# Tuning a nanobody against a phage terminase small subunit

The target is a putative P27-family phage terminase small subunit from Bacillales. The site combines two helices, neighbouring strands and loops, and the C-terminal tail.

Target sequence: MAHEYKPKNIRKKAAKDVFYTLANELEKVNKLNDKTYLIINNFALLEQIKLDLIDDIRARGVVELFKNGSQEMMRDNKSVDKVMNTIERQRRLLAELRLTPASEREIVGMVATVEESDEFEKY

Starting nanobody (VHH) sequence: QLQLVESGGGLVQAGGSLRLSCTASGSTFLMGWFRQGPGKEREFVASIFVELNVLYYVDSVKGRFTISRDNAKNTLYLQMNSLKSEDTAVYYCAARADERGAGFWHWGKGTRVTVSS

Computed backbone of the complex, before any changes:
């Protein structure tokens, strides 16, 4: 079988896995084509970006202390809002694919939970 | 408007434990705990991204405090173990609502924790 559709500009294994799972589910229902390829590649790019933003939040937290002269102010880590935006954009792309309920649950399960935090926080 | 109601504060001996609760009246994306000790600025303690289960703790409470959430009850918890006098503060639940709305924190009224020697 020819290997026609590959992830483009995606480095992270977790994001590549999401791409191939989406491609596989579309192929099962004969919906894998140039248009849906663009959609699943964008979805996987967003997953990579989301994982990078979560890494930043784990390193810097959700708020930071900002000093301006003698004043101290609390301000948000901007990565928080970007994660929220990325999740919403992924939801919209997933809806556009019109997957079966079973296929959609599989993808949602892959991207919904980032689980390693307890081991990370031991440091 | 999103409302947050804390409970579980009280007086406890140093080395003891206490569990704080916070019930939210609506949908949240990010929830957390802040505290304000006597004569001090309000400081961050711990947070959780509700759907992602991404946790973060300030260094002074790592290993002693655990944040968690019960989705069915829409309730955030802070389990505080090995309490020290320095943990004495008013503890505030805080949350950020959905991505379409405000980028600001909603605050509870606070619950007082006093750690005695």
């Amino acid at each position: 079988m020819a290997h026609e559709y590959k992830p483009k500009n995606i480095r992270k294994k977790a994001a590549k896995d999401v791409f191939y799972t989406l491609a596989n589910e579309l192929e099962k229902v004969n919906k894998l084509n140039d248009k849906t390829y663009l959609i699943i590649n964008n979805f996987a790019l967003l997953e990579q970006i989301k994982l990078d933003l979560i890494d930043d939040i784990r390193a810097r937290g959700v708020v930071e202390l900002f000093k301006n002269g003698s004043q101290e102010m609390m301000r948000d880590n901007k990565s928080v809002d970007k994660v929220m935006n990325t999740i919403e954009r992924q939801r919209r792309l997933l809806a556009e694919l019109r997957l079966t309920p079973a296929s959609e649950r599989e993808i949602v399960g892959m991207v919904a939970t980032v689980e390693e935090s307890d081991e990370f926080e031991k440091y | 408007q999103l409302q947050l109601v804390e409970s579980g504060g009280g007086l406890v001996q140093a080395g003891g434990s206490l569990r704080l609760s916070c019930t939210a009246s609506g949908s949240t994306f990010l929830m957390g705990w802040f505290r304000q000790g006597p004569g001090k600025e309000r400081e961050f303690v711990a947070s959780i991204f509700v759907e992602l289960n991404v946790l973060y703790y300030v260094d002074s409470v790592k290993g002693r405090f655990t944040i968690s959430r019960d989705n069915a009850k829409n309730t955030l918890y802070l389990q505080m173990n090995s309490l020290k006098s320095e943990d004495t503060a008013v503890y505030y639940c805080a949350a950020r609502a959905d991505e379409r709305g405000a980028g600001f924190w909603h605050w509870g009224k606070g619950t007082r924790v006093t750690v005695s020697s």

All structures and binding outcomes here are computed predictions, not assay results. Numbering is sequential along each chain and follows no antibody scheme. Mutations are always in the binder, and each mutant is compared with the baseline, the best design so far.

## F49Y and L55D

Binder F49 rests against target I57 and V80, while L55 grazes target D118. Is predicted binding preserved in this mutant? No, it is reduced.

No reliable pose emerges. A hydroxyl may be unwelcome among the hydrophobic neighbours of position 49, or the aspartate may repel the target's acidic tail.

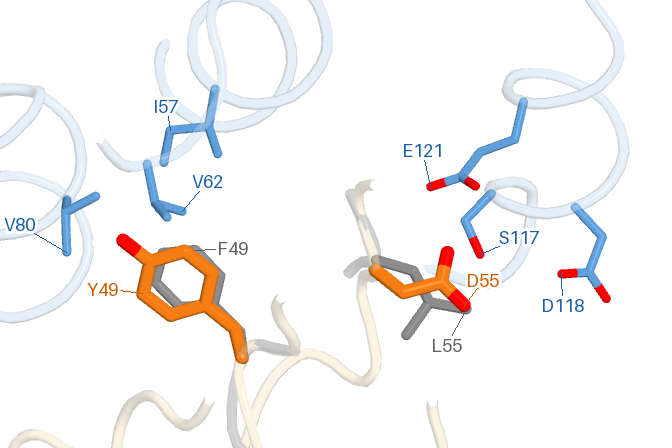
F49Y and L55D laid onto the baseline pose, with old side chains gray, new ones orange, and target residues including I57, V80 and D118 blue. Only one of the repeated predictions is pictured each time, with dashes for its possible hydrogen bonds; some don't hold up in repeat predictions, and the text doesn't count them.

## L52R and Y56M

Binder L52 contacts target I54 and I87, and Y56 lies against target R58 and G61. True or false: these mutations boost predicted affinity. False; it goes down.

The mutant's placement is uncertain. Arginine plausibly fits poorly between two isoleucines, though losing the tyrosine ring could also matter.

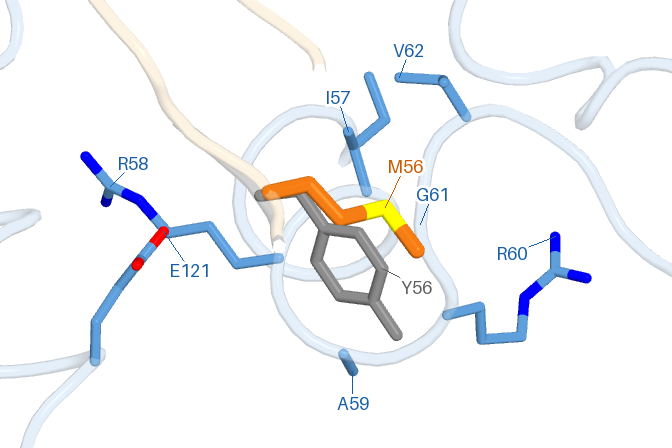
Y56M laid onto the baseline pose near target R58, R60 and G61.

## A97Y

Binder A97 only brushes target M84. Is A97Y a predicted improvement over the baseline? No, it is on par, and is not kept.

Tyrosine also just brushes M84, so its extra bulk apparently adds little to the interface.

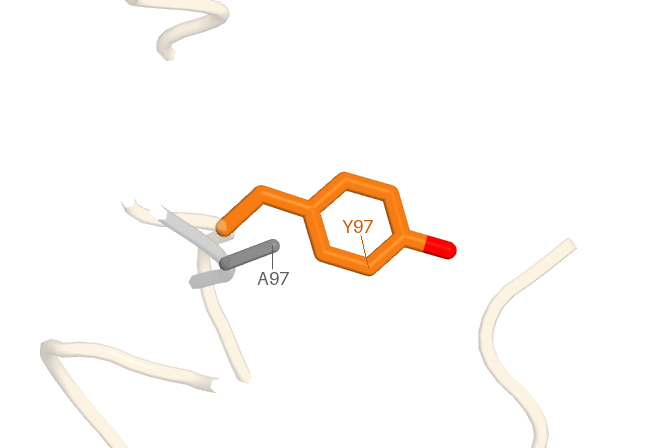
A97Y, with no target residue close enough to draw.

## E99M

Binder E99 makes marginal contact with target M84. Does E99M cost anything in predicted binding? No, binding holds, and the baseline stays.

Methionine settles against target M84 and E88. As the pose shifts, binder F49 gains target M84 while binder F34 loses target M74, so gains and losses may cancel.

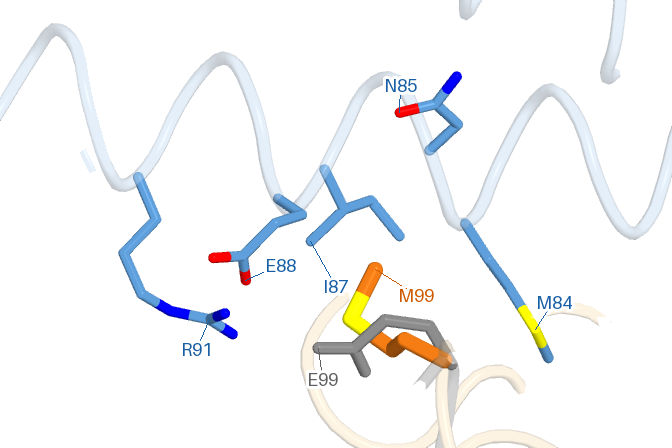
E99M beside target M84, I87 and E88.

## L55I and D98F

Binder L55 and D98 lightly touch target D118 and M84, respectively. Is predicted binding preserved? It is preserved and improved, and both mutations enter the baseline.

I55 has no lasting contact, but F98 meets target M84 and V114, and binder L52 gains target A112. Replacing a charge with a ring near hydrophobic side chains is a plausible benefit, although neither mutation is tested alone.

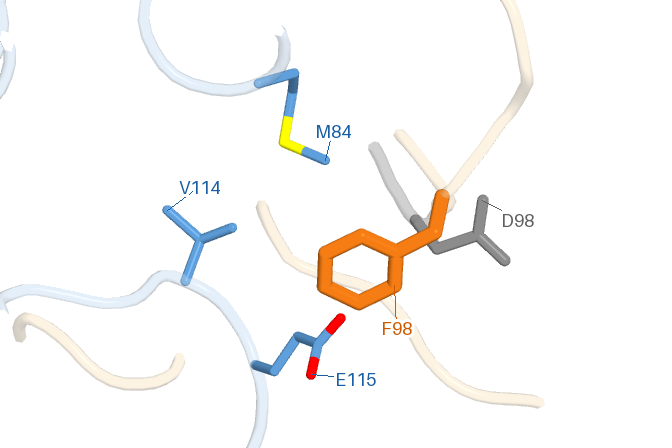
D98F near target M84 and V114, with the old binder laid onto the new pose.

## S47T

Binder S47 sits against target V62. True or false: S47T raises predicted affinity. False; it falls.

The model cannot place this mutant with confidence. Threonine adds only a methyl group, which suggests that space beside V62 is tight.

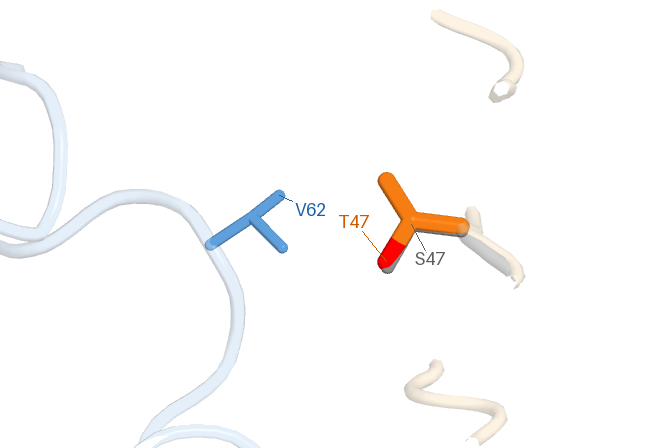
S47T laid onto the baseline pose beside target V62.

## E51V and V54D

Binder E51 lies along target T113 and V114, and V54 touches target R58. Is this mutant an improvement in predicted binding? No, it is a large step backward.

There is no dependable pose. Aspartate might seem a good partner for R58, but valine may be covering that arginine's hydrocarbon stem, where burying a charge is costly. E51V could also contribute.

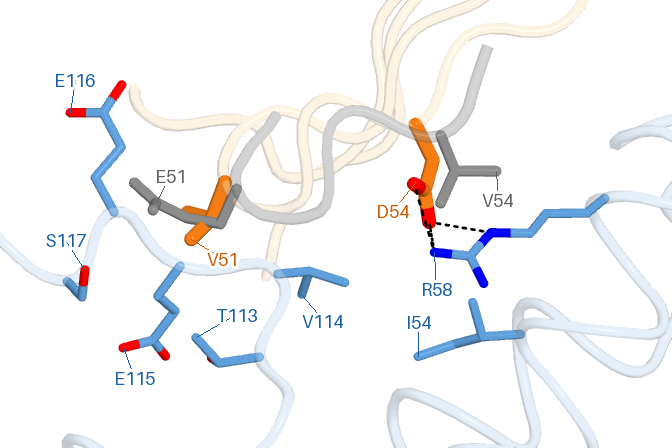
E51V and V54D with target I54, R58, T113 and V114.

## L52A

Binder L52 nestles against target I54 and A112. Does L52A cost anything? Yes, predicted binding drops sharply.

The mutant has no clear docking position. Alanine is probably too short to bridge the target's helix and tail as leucine does.

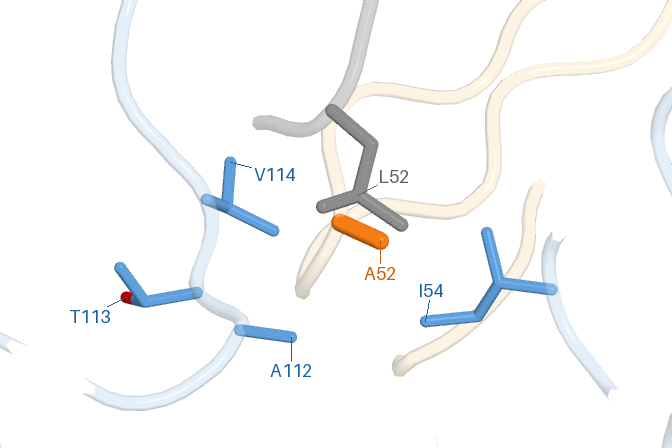
L52A near target I54, A112 and T113.

## L30V and F98L

Binder L30 touches target V62, while F98 covers target M84 and V114. Is predicted binding preserved here? No, it weakens.

The new contacts are uncertain. Both replacements are hydrophobic but smaller, so either may leave a gap.

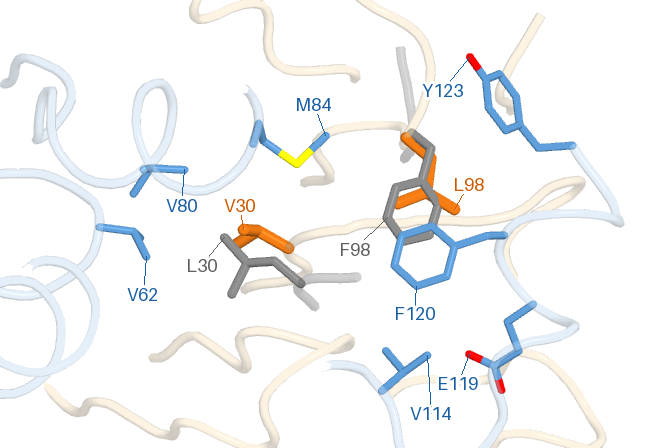
L30V and F98L with target V62, M84 and V114.

## E51S and W105T

Binder E51 contacts target T113 and V114, while W105 leans on target V62 and hydrogen-bonds to target D76. True or false: this pair boosts predicted affinity. False; it falls steeply.

No trustworthy pose results. Shortening both side chains may loosen two parts of the interface at once, but their effects cannot be separated here.

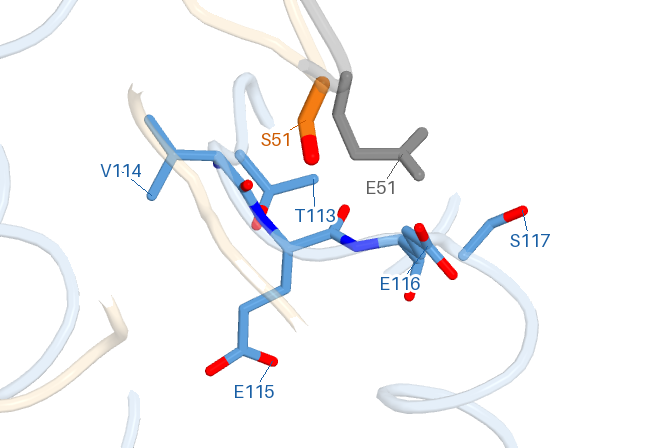
E51S laid onto the baseline pose near target T113 and V114.

## F98S and W105T

Binder F98 lies against target M84 and V114, and W105 engages target V62 and D76. Is this mutant a predicted improvement? No, it is about level, and is set aside.

Neither new residue holds a contact. In a shifted pose, binder F49 gains target V83 and M84, and binder V54 gains target I57, while some contacts with target V62 and V63 disappear. Closer packing on the helices may offset the missing rings.

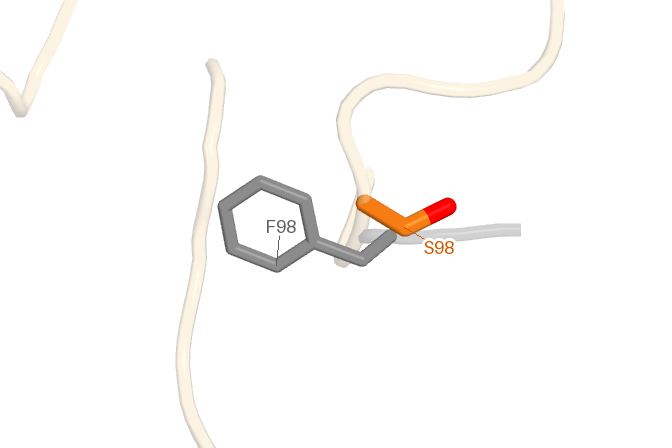
F98S, with the old binder laid onto the new pose and no target residue near enough to draw.

## E51P and E99R

Binder E51 rests on target T113 and V114, whereas E99 has no stable partner. Does this pair cost any predicted binding? No, it gains binding and becomes the baseline.

The pose shifts, and P51 touches target M84, I87 and F120, with a backbone hydrogen bond to target V114. Binder F49 adds target V83 and M84, while R99 makes no consistent contact. Proline's compact, nonpolar ring may suit this patch, though the gain belongs to the pair.

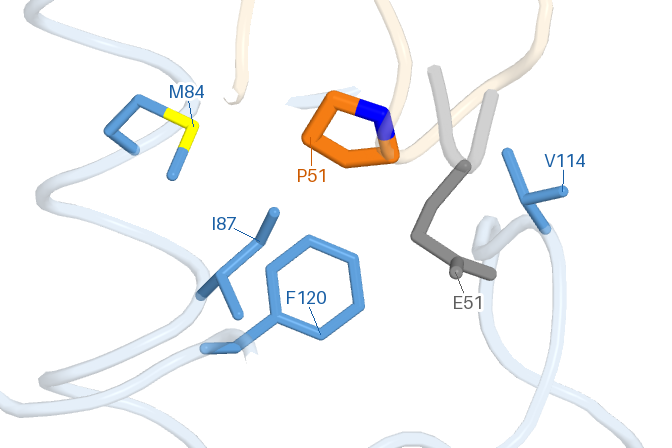
E51P among target M84, I87, V114 and F120, with the old binder laid onto the new pose.

## P51Y and R96I

Binder P51 contacts target M84, I87, V114 and F120, and R96 forms salt bridges with target D76 and D81. Is predicted binding preserved? No, it is greatly reduced.

The pose is unresolved. Isoleucine cannot form salt bridges, and tyrosine may overfill proline's niche; either could explain the decline.

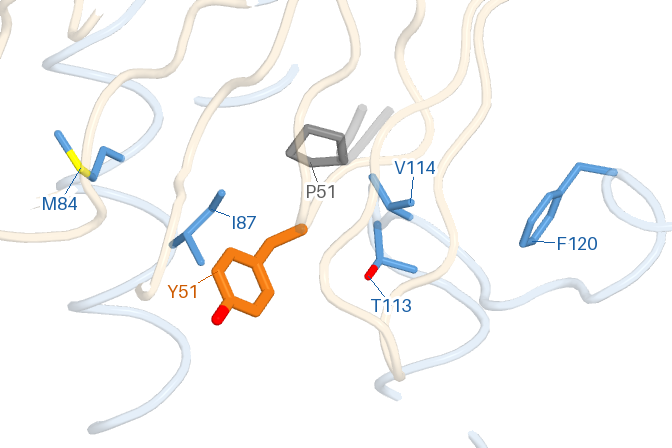
P51Y with target M84, I87, V114 and F120.

## W105T

Binder W105 now touches target V62 and V63 and hydrogen-bonds to target D76. True or false: W105T alone boosts predicted affinity. True; it rises substantially, and the mutation joins the baseline.

T105 itself has no persistent contact, but the binder resettles. Its S47 hydrogen-bonds to the backbone of target V62, P51 reaches target Y123, and V54 reaches target I54, while a few other contacts lapse. Removing the bulky ring may allow a better overall fit. The earlier mutants containing W105T show no gain, so the benefit seems to depend on the other residues present.

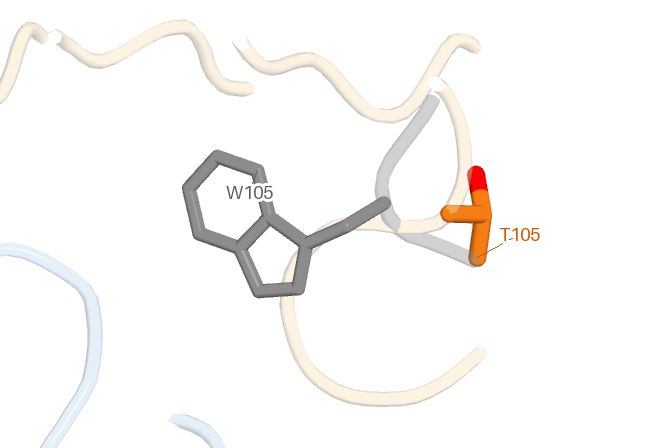
W105T, with the old binder laid onto the new pose and no target residue within drawing range.

## Y56R and R99M

Binder Y56 lies across target A59, R60 and G61. In this baseline, R99 forms salt bridges with target D81 and E88, hydrogen-bonds to N85, and touches M84 and Y123. Is this mutant a predicted improvement? No, it is a major step backward.

R56 hydrogen-bonds to the target backbone at A59 and R60, and M99 contacts target M84 and V114. The pose shifts, and binder F29 loses target V80, M84 and Y123. Losing the R99 salt bridges may hurt, whereas the earlier E99M had none to remove, but Y56R may share responsibility.

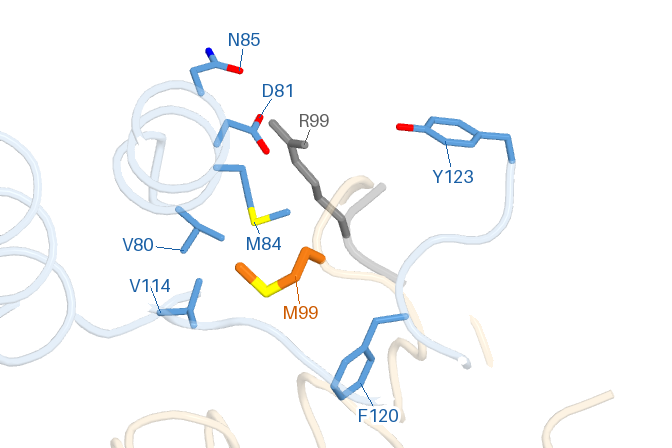
R99M near target D81, M84, N85 and Y123.

## S27E and G103K

Binder S27 skims target K122, and the G103 backbone hydrogen-bonds to target D76. Do these mutations cost anything? Yes, predicted binding is far weaker.

No convincing pose is found. Lysine may crowd D76 or distort a backbone shape that glycine permits, though an effect of S27E cannot be excluded.

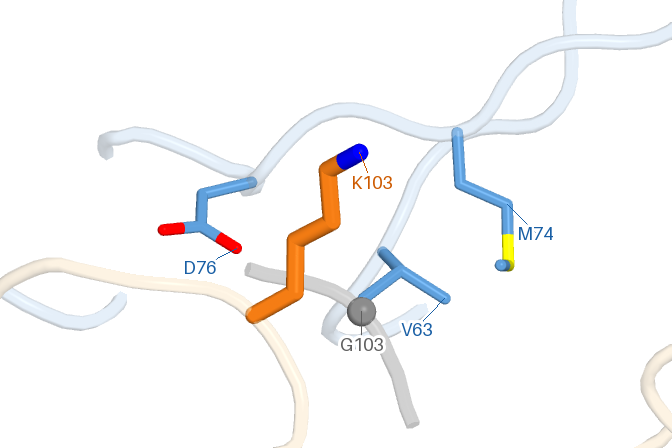
G103K beside target V63, M74 and D76.

## S47T and R96N

Binder S47 touches target V62 and hydrogen-bonds to its backbone, while R96 pairs with target D76. Is predicted binding preserved? No, it is heavily reduced.

The binder's position is again uncertain. S47T is unfavorable alone in an earlier baseline, and removing the charge at position 96 probably adds to the penalty.

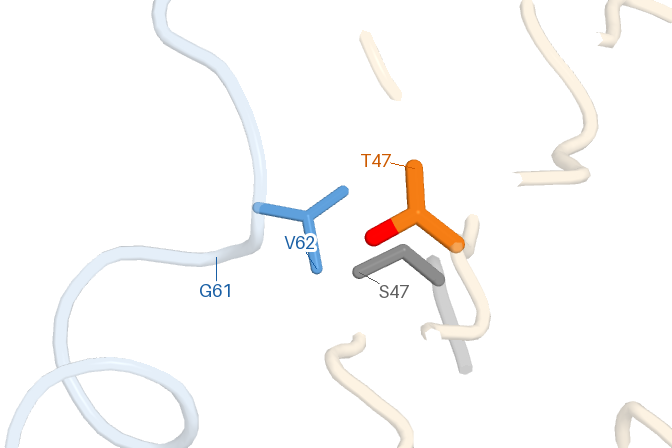
S47T next to target G61 and V62.

## What the target wants from a binder

The best design carries E51P, L55I, D98F, E99R and W105T. It ranks far above the start in predicted binding, and its interface is modelled with confidence.

Final sequence: QLQLVESGGGLVQAGGSLRLSCTASGSTFLMGWFRQGPGKEREFVASIFVPLNVIYYVDSVKGRFTISRDNAKNTLYLQMNSLKSEDTAVYYCAARAFRRGAGFTHWGKGTRVTVSS

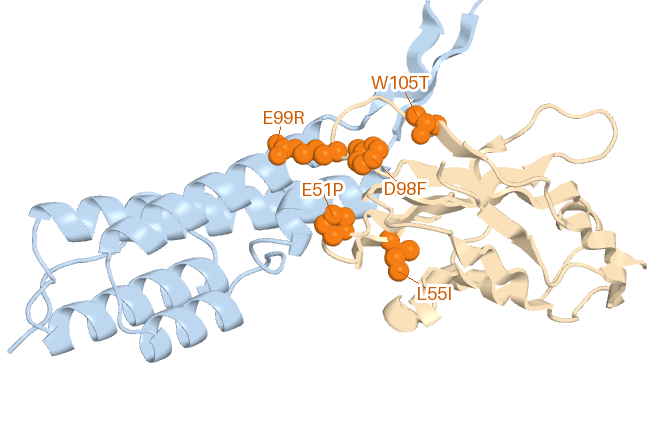
The whole final complex, with the target pale blue, the binder pale orange, and side chains that differ from the start as orange spheres.

The predictions favor hydrophobic coverage of the target's helices. The rings of binder F29 and F49 cover target V80 and M84, compact P51 meets target M84 and Y123, and aliphatic L52 and V54 flank target I54. Nearby, binder Y56 spans target A59 to G61, while binder L30, F44 and F104 cover the target's V62–V63 patch.

They also favor positive charge facing the target's acidic residues: binder R96 opposite D76, and binder R99 opposite D81 and E88. Small residues suit the close approaches, where binder S47 and G103 make hydrogen bonds. Threonine outranks tryptophan at binder position 105 in this setting, despite having no steady contact.

The clearest changes to avoid, each predicted to hurt alone, are trimming binder L52 to alanine and enlarging S47 to threonine. Paired mutations argue more tentatively against placing charges at binder positions 52 or 54, removing either interface arginine, or adding a long side chain at position 103.